# Mutating an antibody Fv against RuvA

The surface covered by this antibody Fv was a patch of helices, strands and loops on bacterial RuvA, a Holliday junction branch migration protein. All structures and binding outcomes here came from computation, and none was measured.

Target sequence: ANIRSRKVGKFMYEYLKGLVTAVSPYYVVLEVQGVGYQLQVANPYRYTESTTDIVQIYVYQAVRDTDITLFGFYDLDEKQIFQKLISVSGIG

Starting design: VH: QVQLKESGPGLVAPSQSLSITCTVSGFSVTFQTANWIRQPPGKGLEWLGMIYYDGDTGYNSALKSRLSITKDNSKSQVFLKMNSLQTDDTARYYCARPGLGIASPGLLAYWGQGTLVTVSA VL: DIQMTQTTSSLSASLGDRVTISCRASHDIRNNLNWYQQKPDGTLKLLIYYASTLQSGVPSRFSGSGSGTDYSLTISNLEQEDVATYFCQQVRVSSSTFGGGTKLEIK

Predicted structure:
Amino acid sequence: ANIRSRKVGKFMYEYLKGLVTAVSPYYVVLEVQGVGYQLQVANPYRYTESTTDIVQIYVYQAVRDTDITLFGFYDLDEKQIFQKLISVSGIG
Amino acid sequence: QVQLKESGPGLVAPSQSLSITCTVSGFSVTFQTANWIRQPPGKGLEWLGMIYYDGDTGYNSALKSRLSITKDNSKSQVFLKMNSLQTDDTARYYCARPGLGIASPGLLAYWGQGTLVTVSA
Amino acid sequence: DIQMTQTTSSLSASLGDRVTISCRASHDIRNNLNWYQQKPDGTLKLLIYYASTLQSGVPSRFSGSGSGTDYSLTISNLEQEDVATYFCQQVRVSSSTFGGGTKLEIK
């Protein structure tokens, strides 16, 4: 089971698939069909800029009153750890 | 307000291992990395390594063979182990972490007070 | 590894002065540069991140500038509480490094 039945929250993005066009200590940019998505990731140094390598990054979209943040995850295990952490904090 | 506190052995003999615990408290439980930094007396700061919330680690390349960083999320603790201590490992050891939100894993927004470790026969 | 150099190890200035502390990287670090203050009692505090962004709670008399390999921390209207050692740090790569520090004293 997932958390949909308890929160009735919706993710617009399960994952994004594209090219890593920028790597910063603060985020990565994944370009998908001409759109650059800024993704917050735990370890940005895990990603490498490439003009050829297609990367799939799993996403959790956080919506706040004043902003939207896309969190990116290397694999489903990392995303699941994150989702458990935000559930314990009571925010998410 | 996030608080960090290091707890270590104080005095250690050469060739032994160092173990230091960083205990994290406060309401700031997020997508965070923990870092270890040391400062020998009268000298500058040296980054030792970091651990990510998923357990992945990175280490100072010059010290990597002697370092191990682990954590226990249920106790909000991060651990530093350093093997084969020498007298020049005498230093104040700090734990530090990034702030909330958009932050580099190496950004040291919150610091502990540090714990002095002296390596002496 | 990326080496960080603070060529001035010690600096004396008068109250009210404008002081600039320099930091040079061996490689382009693309503004991935932080500044820290260490008080004489050893306490450390983040001042500036991403070269020029002021950390919350830090007085506006502190500012950061630079790009590429050359960066600076400026303290305007120097106050007694600014007696400290100032360190730069690069976070361009995972193996982070600090400059050697610049000790600021009041004449």
């Amino acid at each position: 089971a997932n958390i949909r039945s308890r929160k009735v929250g919706k993710f617009m993005y399960e994952y994004l698939k594209g090219l890593v066009t920028a790597v910063s200590p603060y985020y990565v940019v994944l370009e998908v069909q001409g759109v650059g998505y800024q993704l917050q990731v735990a370890n940005p140094y895990r990603y490498t800029e490439s003009t050829t390598d297609i990367v799939q990054i799993y996403v959790y979209q956080a919506v706040r009153d004043t902003d939207i943040t896309l969190f990116g995850f290397y694999d489903l295990d990392e995303k699941q750890i994150f989702q458990k952490l935000i559930s314990v904090s009571g925010i998410g | 307000q996030v608080q960090l506190k290091e707890s270590g052995p104080g005095l250690v003999a050469p060739s032994q291992s160092l173990s230091i615990t960083c205990t994290v408290s406060g309401f700031s439980v997020t997508f965070q990395t923990a870092n270890w930094i040391r400062q020998p007396p009268g000298k500058g700061l040296e980054w030792l390594g970091m651990i990510y919330y998923d357990g992945d680690t990175g280490y100072n390349s010059a010290l990597k063979s002697r370092l191990s960083i682990t954590k226990d999320n249920s106790k909000s603790q991060v651990f530093l182990k350093m093997n084969s201590l020498q007298t020049d490992d005498t230093a104040r050891y700090y734990c530090a972490r990034p702030g909330l939100g958009i932050a580099s894993p190496g950004l040291l927004a919150y610091w502990g007070q540090g714990t002095l470790v002296t390596v002496s026969a | 590894d990326i080496q960080m150099t603070q060529t001035t190890s010690s600096l004396s200035a008068s109250l009210g002065d404008r002081v600039t502390i320099s930091c040079r990287a061996s490689h382009d670090i693309r503004n991935n540069l932080n500044w820290y203050q260490q008080k004489p009692d050893g306490t450390l505090k983040l001042l500036i991140y991403y070269a020029s962004t002021l950390q919350s709670g830090v007085p506006s008399r502190f500012s950061g500038s630079g790009s590429g390999t050359d960066y600076s921390l400026t303290i305007s209207n120097l106050e007694q509480e600014d007696v400290a050692t100032y360190f730069c740090q690069q976070v361009r790569v995972s193996s982070s490094t600090f400059g050697g520090g610049t000790k600021l004293e009041i004449k």

Binder residues are marked heavy or light and numbered sequentially along each chain, not by an antibody scheme. All other residues belong to RuvA.

## 1. Heavy Y52F

Carrying heavy Y52F, the binder was predicted to be stronger than the starting design, which could not be placed reliably on RuvA. Heavy Phe52, in CDR-H2, settled against Ala42 and Asn43. The mutation removed only a hydroxyl, suggesting that this spot suited a ring without a polar tip. This became the best design so far.

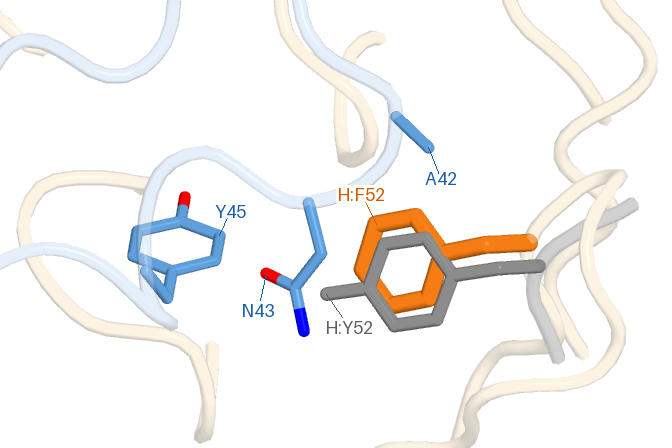
Heavy Y52F near Ala42, Asn43 and Tyr45, with the old side chain gray, the new one orange and target residues blue. These views use one predicted model apiece and draw its polar contacts as dashes; the description keeps to bonds found in a majority of the models.

## 2. Heavy S28N

The heavy S28N candidate was expected to bind about as well as the best design so far. Heavy Ser28 in CDR-H1 had no consistent contact, and asparagine only grazed Ser89. A polar swap at the rim apparently mattered little, and it was not kept.

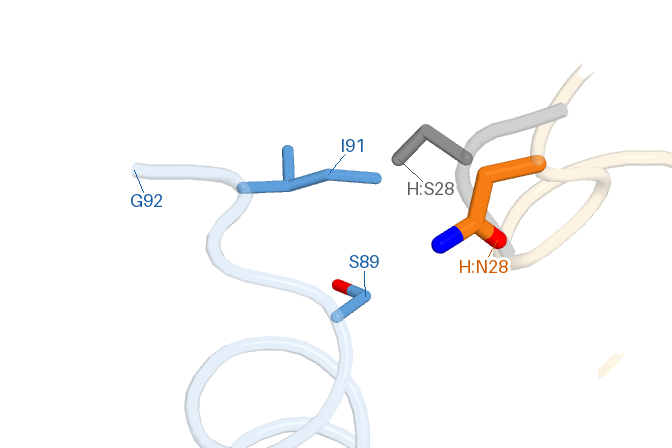
Heavy S28N with Ser89, Ile91 and Gly92.

## 3. Heavy F52Q

Swapping in heavy F52Q left a much weaker binder in the prediction. The phenyl ring had rested on Ala42 and Asn43, whereas glutamine gave no dependable pose. A flexible amide was probably a poor substitute for a flat, nonpolar face, so heavy Phe52 stayed.

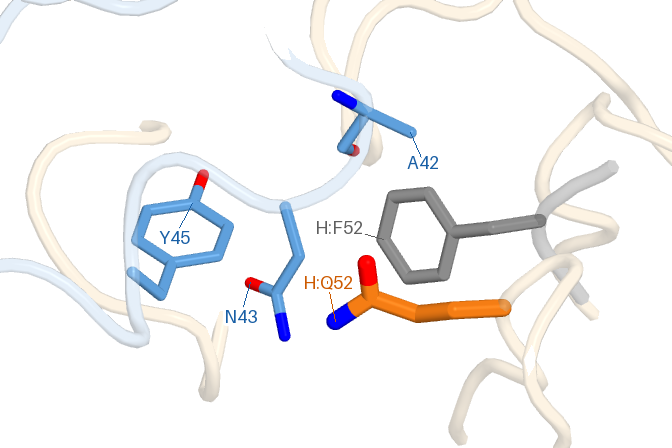
Heavy F52Q with Ala42, Asn43 and Tyr45.

## 4. Heavy S104L

With heavy S104L, the modelled hold on RuvA loosened. Heavy Ser104 in CDR-H3 had nestled against Pro25 and Tyr26, and the leucine candidate's placement was uncertain. The branched side chain may have been too large for that space, and it was dropped.

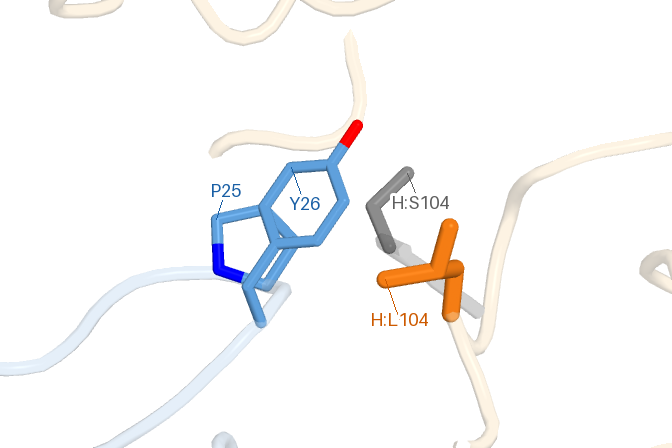
Heavy S104L with Pro25 and Tyr26.

## 5. Heavy F52G

Carrying heavy F52G, the binder was computed to be far weaker than the best design so far. Glycine removed the ring that had covered Ala42 and Asn43, and no trustworthy pose remained. Alongside tyrosine and glutamine, this rejected mutation pointed to a need for nonpolar bulk here.

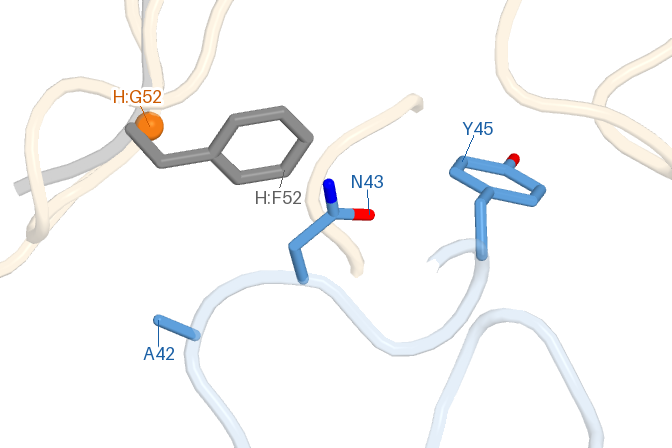
Heavy F52G laid onto the earlier design's pose, with Ala42, Asn43 and Tyr45.

## 6. Light N32R

The light N32R candidate was predicted to bind less avidly. Light Asn32 in CDR-L1 had leaned on Pro25, but with arginine the complex could not be modelled convincingly. A long, charged side chain may have fitted poorly against the proline ring. Asparagine was retained.

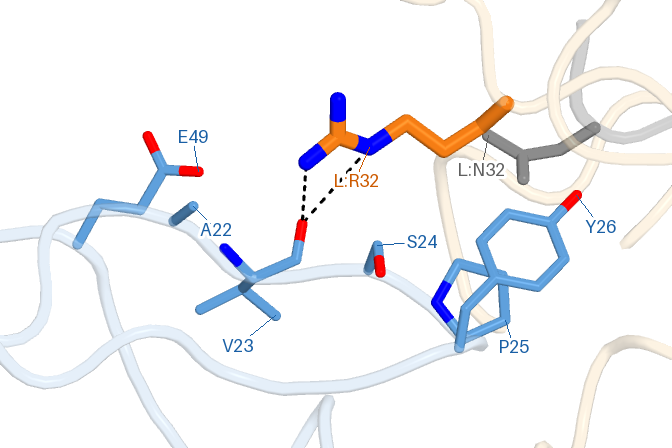
Light N32R with Val23, Ser24, Pro25, Tyr26 and Glu49.

## 7. Heavy Y53H

Swapping in heavy Y53H weakened predicted binding. Heavy Tyr53 in CDR-H2 had lain against Ala42, while the histidine candidate found no reliable position. Its smaller, more polar ring probably covered this surface less well, so tyrosine stayed.

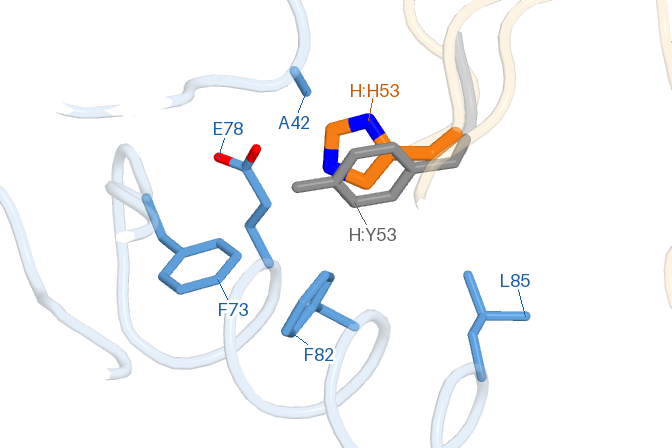
Heavy Y53H laid onto the earlier design's pose, with Ala42, Phe73, Glu78, Phe82 and Leu85.

## 8. Light S94L

With light S94L, the computed hold was essentially unchanged. Serine and leucine both touched Tyr45 from CDR-L3. Heavy Phe52 also reached Tyr45 and heavy Asp54 met Ala42, but the added contacts brought no clear benefit, and the mutation was set aside.

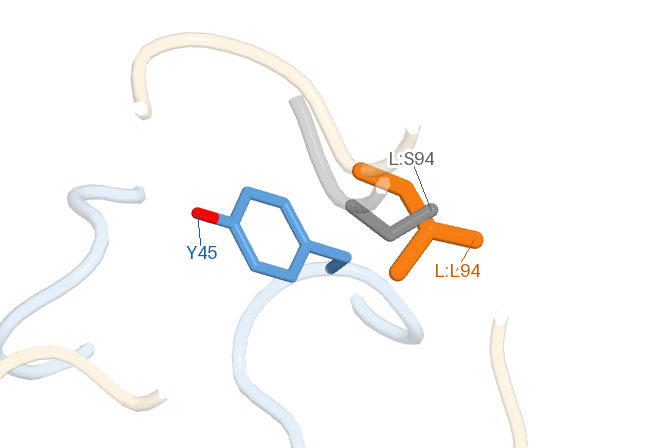
Light S94L with Tyr45.

## 9. Light N34L

Carrying light N34L, the binder was predicted to be much like the best design so far. Either side chain at this CDR-L1 position only brushed Tyr26. Light Val91 gained Pro25, while heavy Asp54 lost its Arg46 salt bridge and Glu78 contact, and heavy Pro105 left Tyr45. These shifts had little net effect, and asparagine stayed.

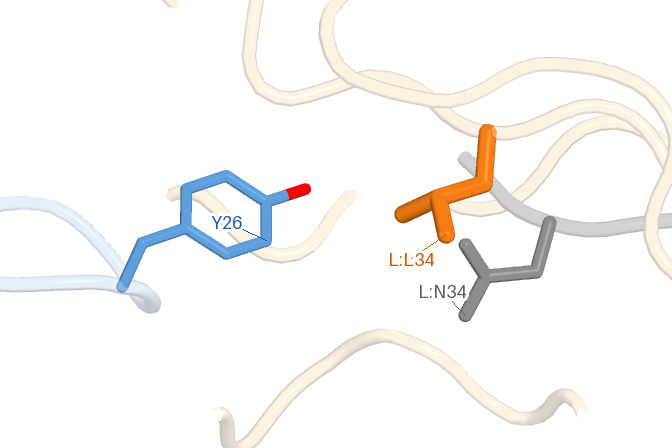
Light N34L with Tyr26.

## 10. Light S94Y

The light S94Y candidate was expected to bind less avidly. Serine had touched Tyr45, but tyrosine left the pose unresolved. Since leucine had been tolerated, the longer, rigid ring may have exceeded the available room. It was not carried forward.

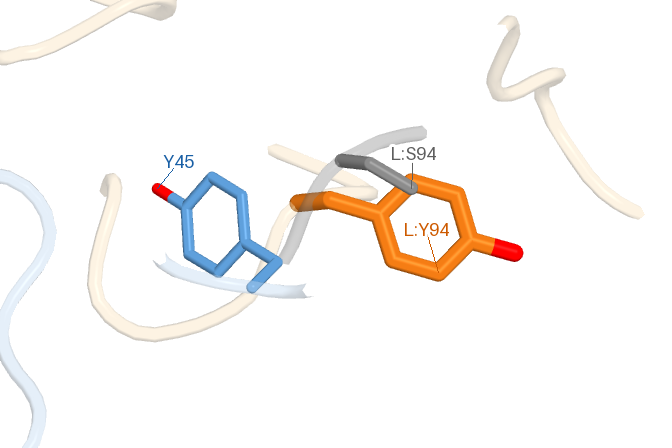
Light S94Y with Tyr45.

## 11. Light Y50K

Swapping in light Y50K gave a stronger binder in the prediction. Both the old tyrosine and the new lysine lay against Tyr26 from CDR-L2, so the contacts did not explain the gain. Lysine's flexible hydrocarbon stem can rest on an aromatic ring, which may have suited this spot. This became the best design so far.

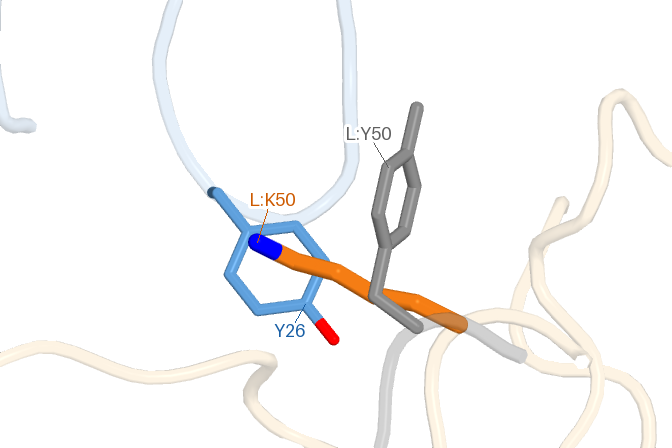
Light Y50K with Tyr26.

## 12. Heavy S104A

With heavy S104A, the predicted hold tightened greatly. Serine had pressed against Pro25 and Tyr26; alanine kept the Tyr26 contact and formed a backbone-to-backbone hydrogen bond with Pro25. Heavy Ile102 traded Gln40 for the nonpolar Val41, Ala42 and Phe82, while heavy Pro105 moved off Pro25.

Given the leucine result, a side chain both small and nonpolar probably let CDR-H3 seat more snugly. This candidate took over as the best design so far.

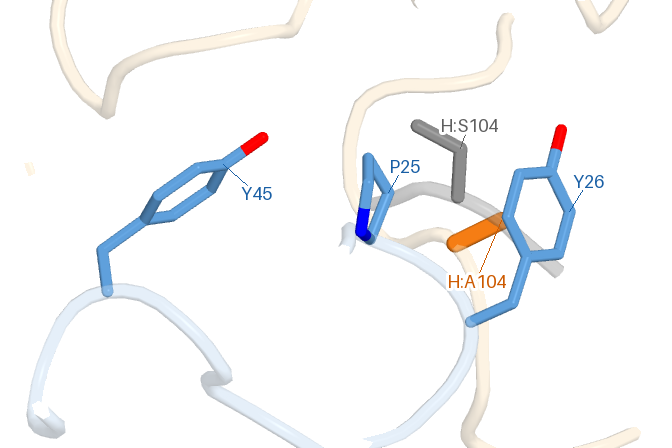
Heavy S104A with Pro25, Tyr26 and Tyr45.

## 13. Heavy P105G

Carrying heavy P105G, the binder was modelled as weaker than the best design so far. The proline in CDR-H3 had rested on Pro44, whereas glycine made a backbone hydrogen bond with Pro25. Heavy Phe31 gained Ile91 and heavy Asp54 gained Ala42, but heavy Ile102 lost Val41 and Ala42, and heavy Tyr53 lost Ile81. Proline's rigidity may have held the loop in shape, and it was kept.

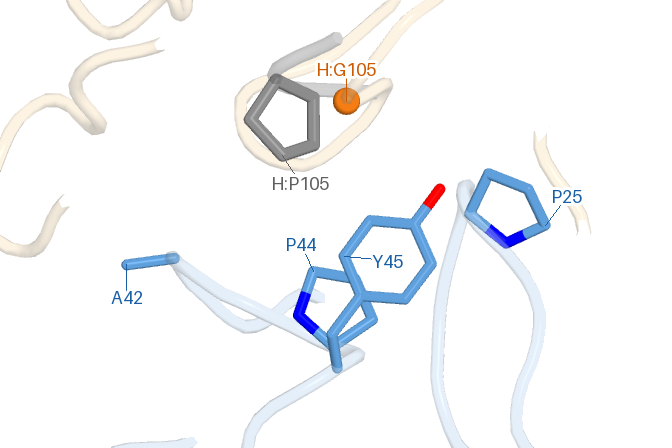
Heavy P105G with Pro25, Ala42, Pro44 and Tyr45.

## 14. Heavy V29D

The heavy V29D candidate was predicted to bind less avidly. Valine in CDR-H1 had no stable target contact, while aspartate reached Ile91, a nonpolar partner ill suited to a charge. Heavy Phe31 also met Ile91 and heavy Pro105 gained Pro25 and Tyr45, but heavy Ile102 lost Val41, Ala42 and Phe82. That loss plausibly outweighed the gains, and valine stayed.

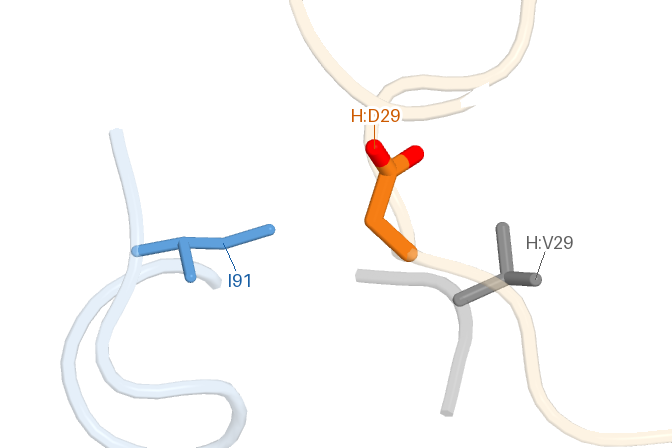
Heavy V29D with Ile91.

## 15. Heavy G101V

Swapping in heavy G101V reduced the expected binding strength. Neither residue consistently touched RuvA, so the effect was probably indirect, with valine restricting the CDR-H3 backbone. Heavy Ala104 lost its hydrogen bond to Pro25 and heavy Ile102 left Phe71. A salt bridge from heavy Asp54 to Arg46 and a heavy Pro105 contact with Tyr45 did not compensate, so glycine remained.

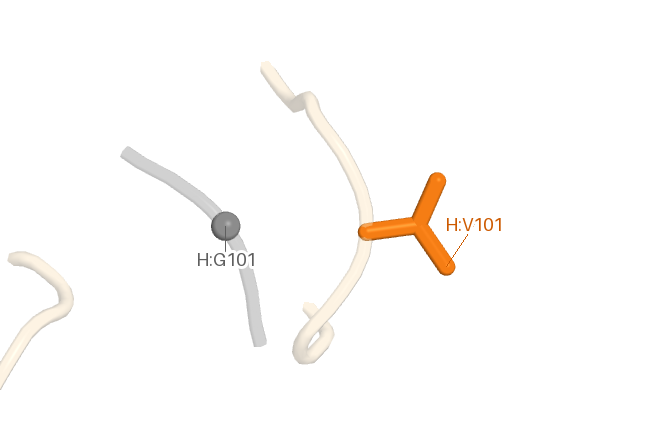
Heavy G101V, with the old binder laid onto the new pose and no target residue close enough to draw.

## 16. Heavy A103G

With heavy A103G, the computed hold loosened. Alanine in CDR-H3 had sat against Tyr26, while glycine only skimmed it and Pro25. Heavy Ala104 and heavy Pro105 picked up contacts with Pro25 and Tyr45 respectively, but heavy Ile102 came away from Val41, Ala42 and Phe82. The methyl group seemed to help position the loop, and it was retained.

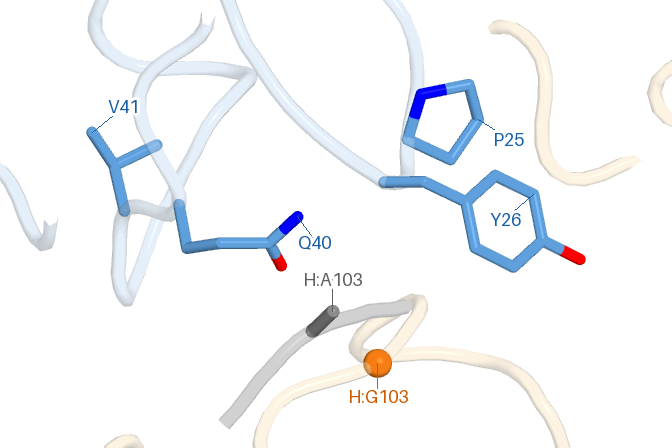
Heavy A103G with Pro25, Tyr26, Gln40 and Val41.

## 17. Heavy F31H

Carrying heavy F31H, the binder was predicted to be far weaker. Phenylalanine in CDR-H1 had covered Phe82 and Leu85 on a target helix, while histidine kept only Leu85. Heavy Tyr53 also lost Ile81 and Leu85, though heavy Asp54 gained a salt bridge with Arg46. A polar ring probably disrupted this hydrophobic cluster, and the mutation was discarded.

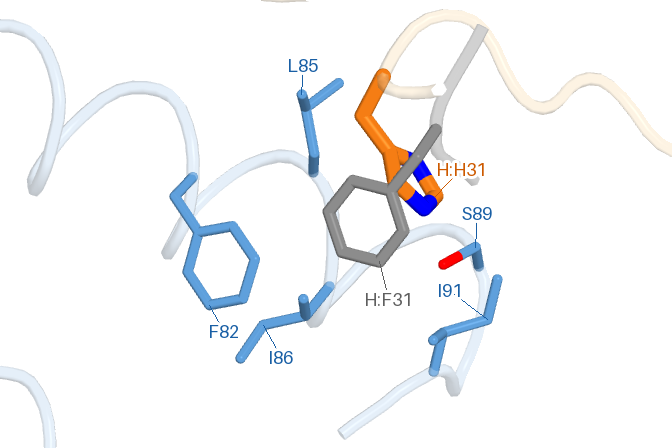
Heavy F31H with Phe82, Leu85, Ile86, Ser89 and Ile91.

## 18. Heavy Y53P

The heavy Y53P candidate was expected to bind much less avidly. By now, heavy Tyr53 spanned Ala42, Glu78, Ile81, Phe82 and Leu85 and hydrogen bonded to Glu78, whereas proline scarcely reached Ala42. Heavy Ile102 lost Val41, Ala42 and Phe71 while gaining Gln40; heavy Phe52 gained Tyr45 and heavy Pro105 gained Pro25. As with histidine, the smaller residue probably could not replace tyrosine's reach, so it was not kept.

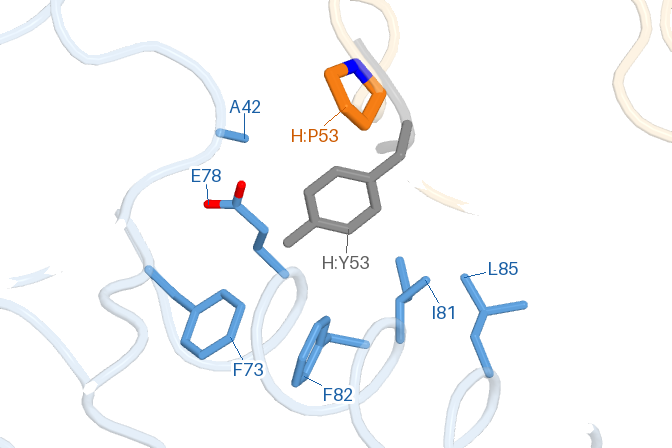
Heavy Y53P with Ala42, Phe73, Glu78, Ile81, Phe82 and Leu85.

## The final design and what RuvA wanted

The overall best was candidate 12, combining heavy Y52F, light Y50K and heavy S104A. It was predicted to bind far better than the start, with moderate confidence in the modelled interface.

Final design: VH: QVQLKESGPGLVAPSQSLSITCTVSGFSVTFQTANWIRQPPGKGLEWLGMIFYDGDTGYNSALKSRLSITKDNSKSQVFLKMNSLQTDDTARYYCARPGLGIAAPGLLAYWGQGTLVTVSA VL: DIQMTQTTSSLSASLGDRVTISCRASHDIRNNLNWYQQKPDGTLKLLIYKASTLQSGVPSRFSGSGSGTDYSLTISNLEQEDVATYFCQQVRVSSSTFGGGTKLEIK

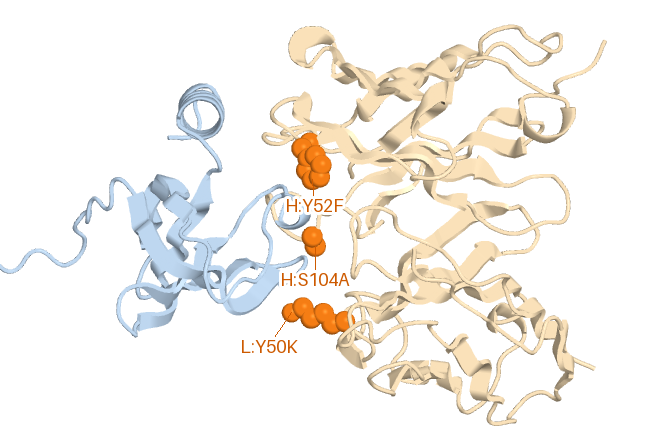
The final complex, with RuvA pale blue, the binder pale orange and side chains that differ from the start as orange spheres.

The predictions favored large aromatics at heavy Phe31 and heavy Tyr53 over the helix bearing Ile81, Phe82 and Leu85, and a nonpolar ring at heavy Phe52 against Ala42 and Asn43. In CDR-H3 they favored small methyl groups at heavy Ala103 and heavy Ala104 beside Pro25 and Tyr26, flanked by heavy Gly101 and heavy Pro105. That arrangement placed heavy Ile102 against Val41, Ala42, Phe71 and Phe82. This residue was never mutated, but its loss of contacts repeatedly accompanied weaker predicted binding.

On the light chain, Lys50 was preferred to tyrosine beside Tyr26. Salt bridges from heavy Asp56 to Arg46 and light Arg30 to Glu49 completed the model, though neither was tested directly.

The predictions argued against smaller or more polar replacements for the heavy-chain aromatics, bulk at heavy 101 or 104, glycine at heavy 103 or 105, aspartate at heavy 29, arginine at light 32 and tyrosine at light 94. Above all, they favored keeping the hydrophobic center and the shape of CDR-H3 intact over adding contacts elsewhere.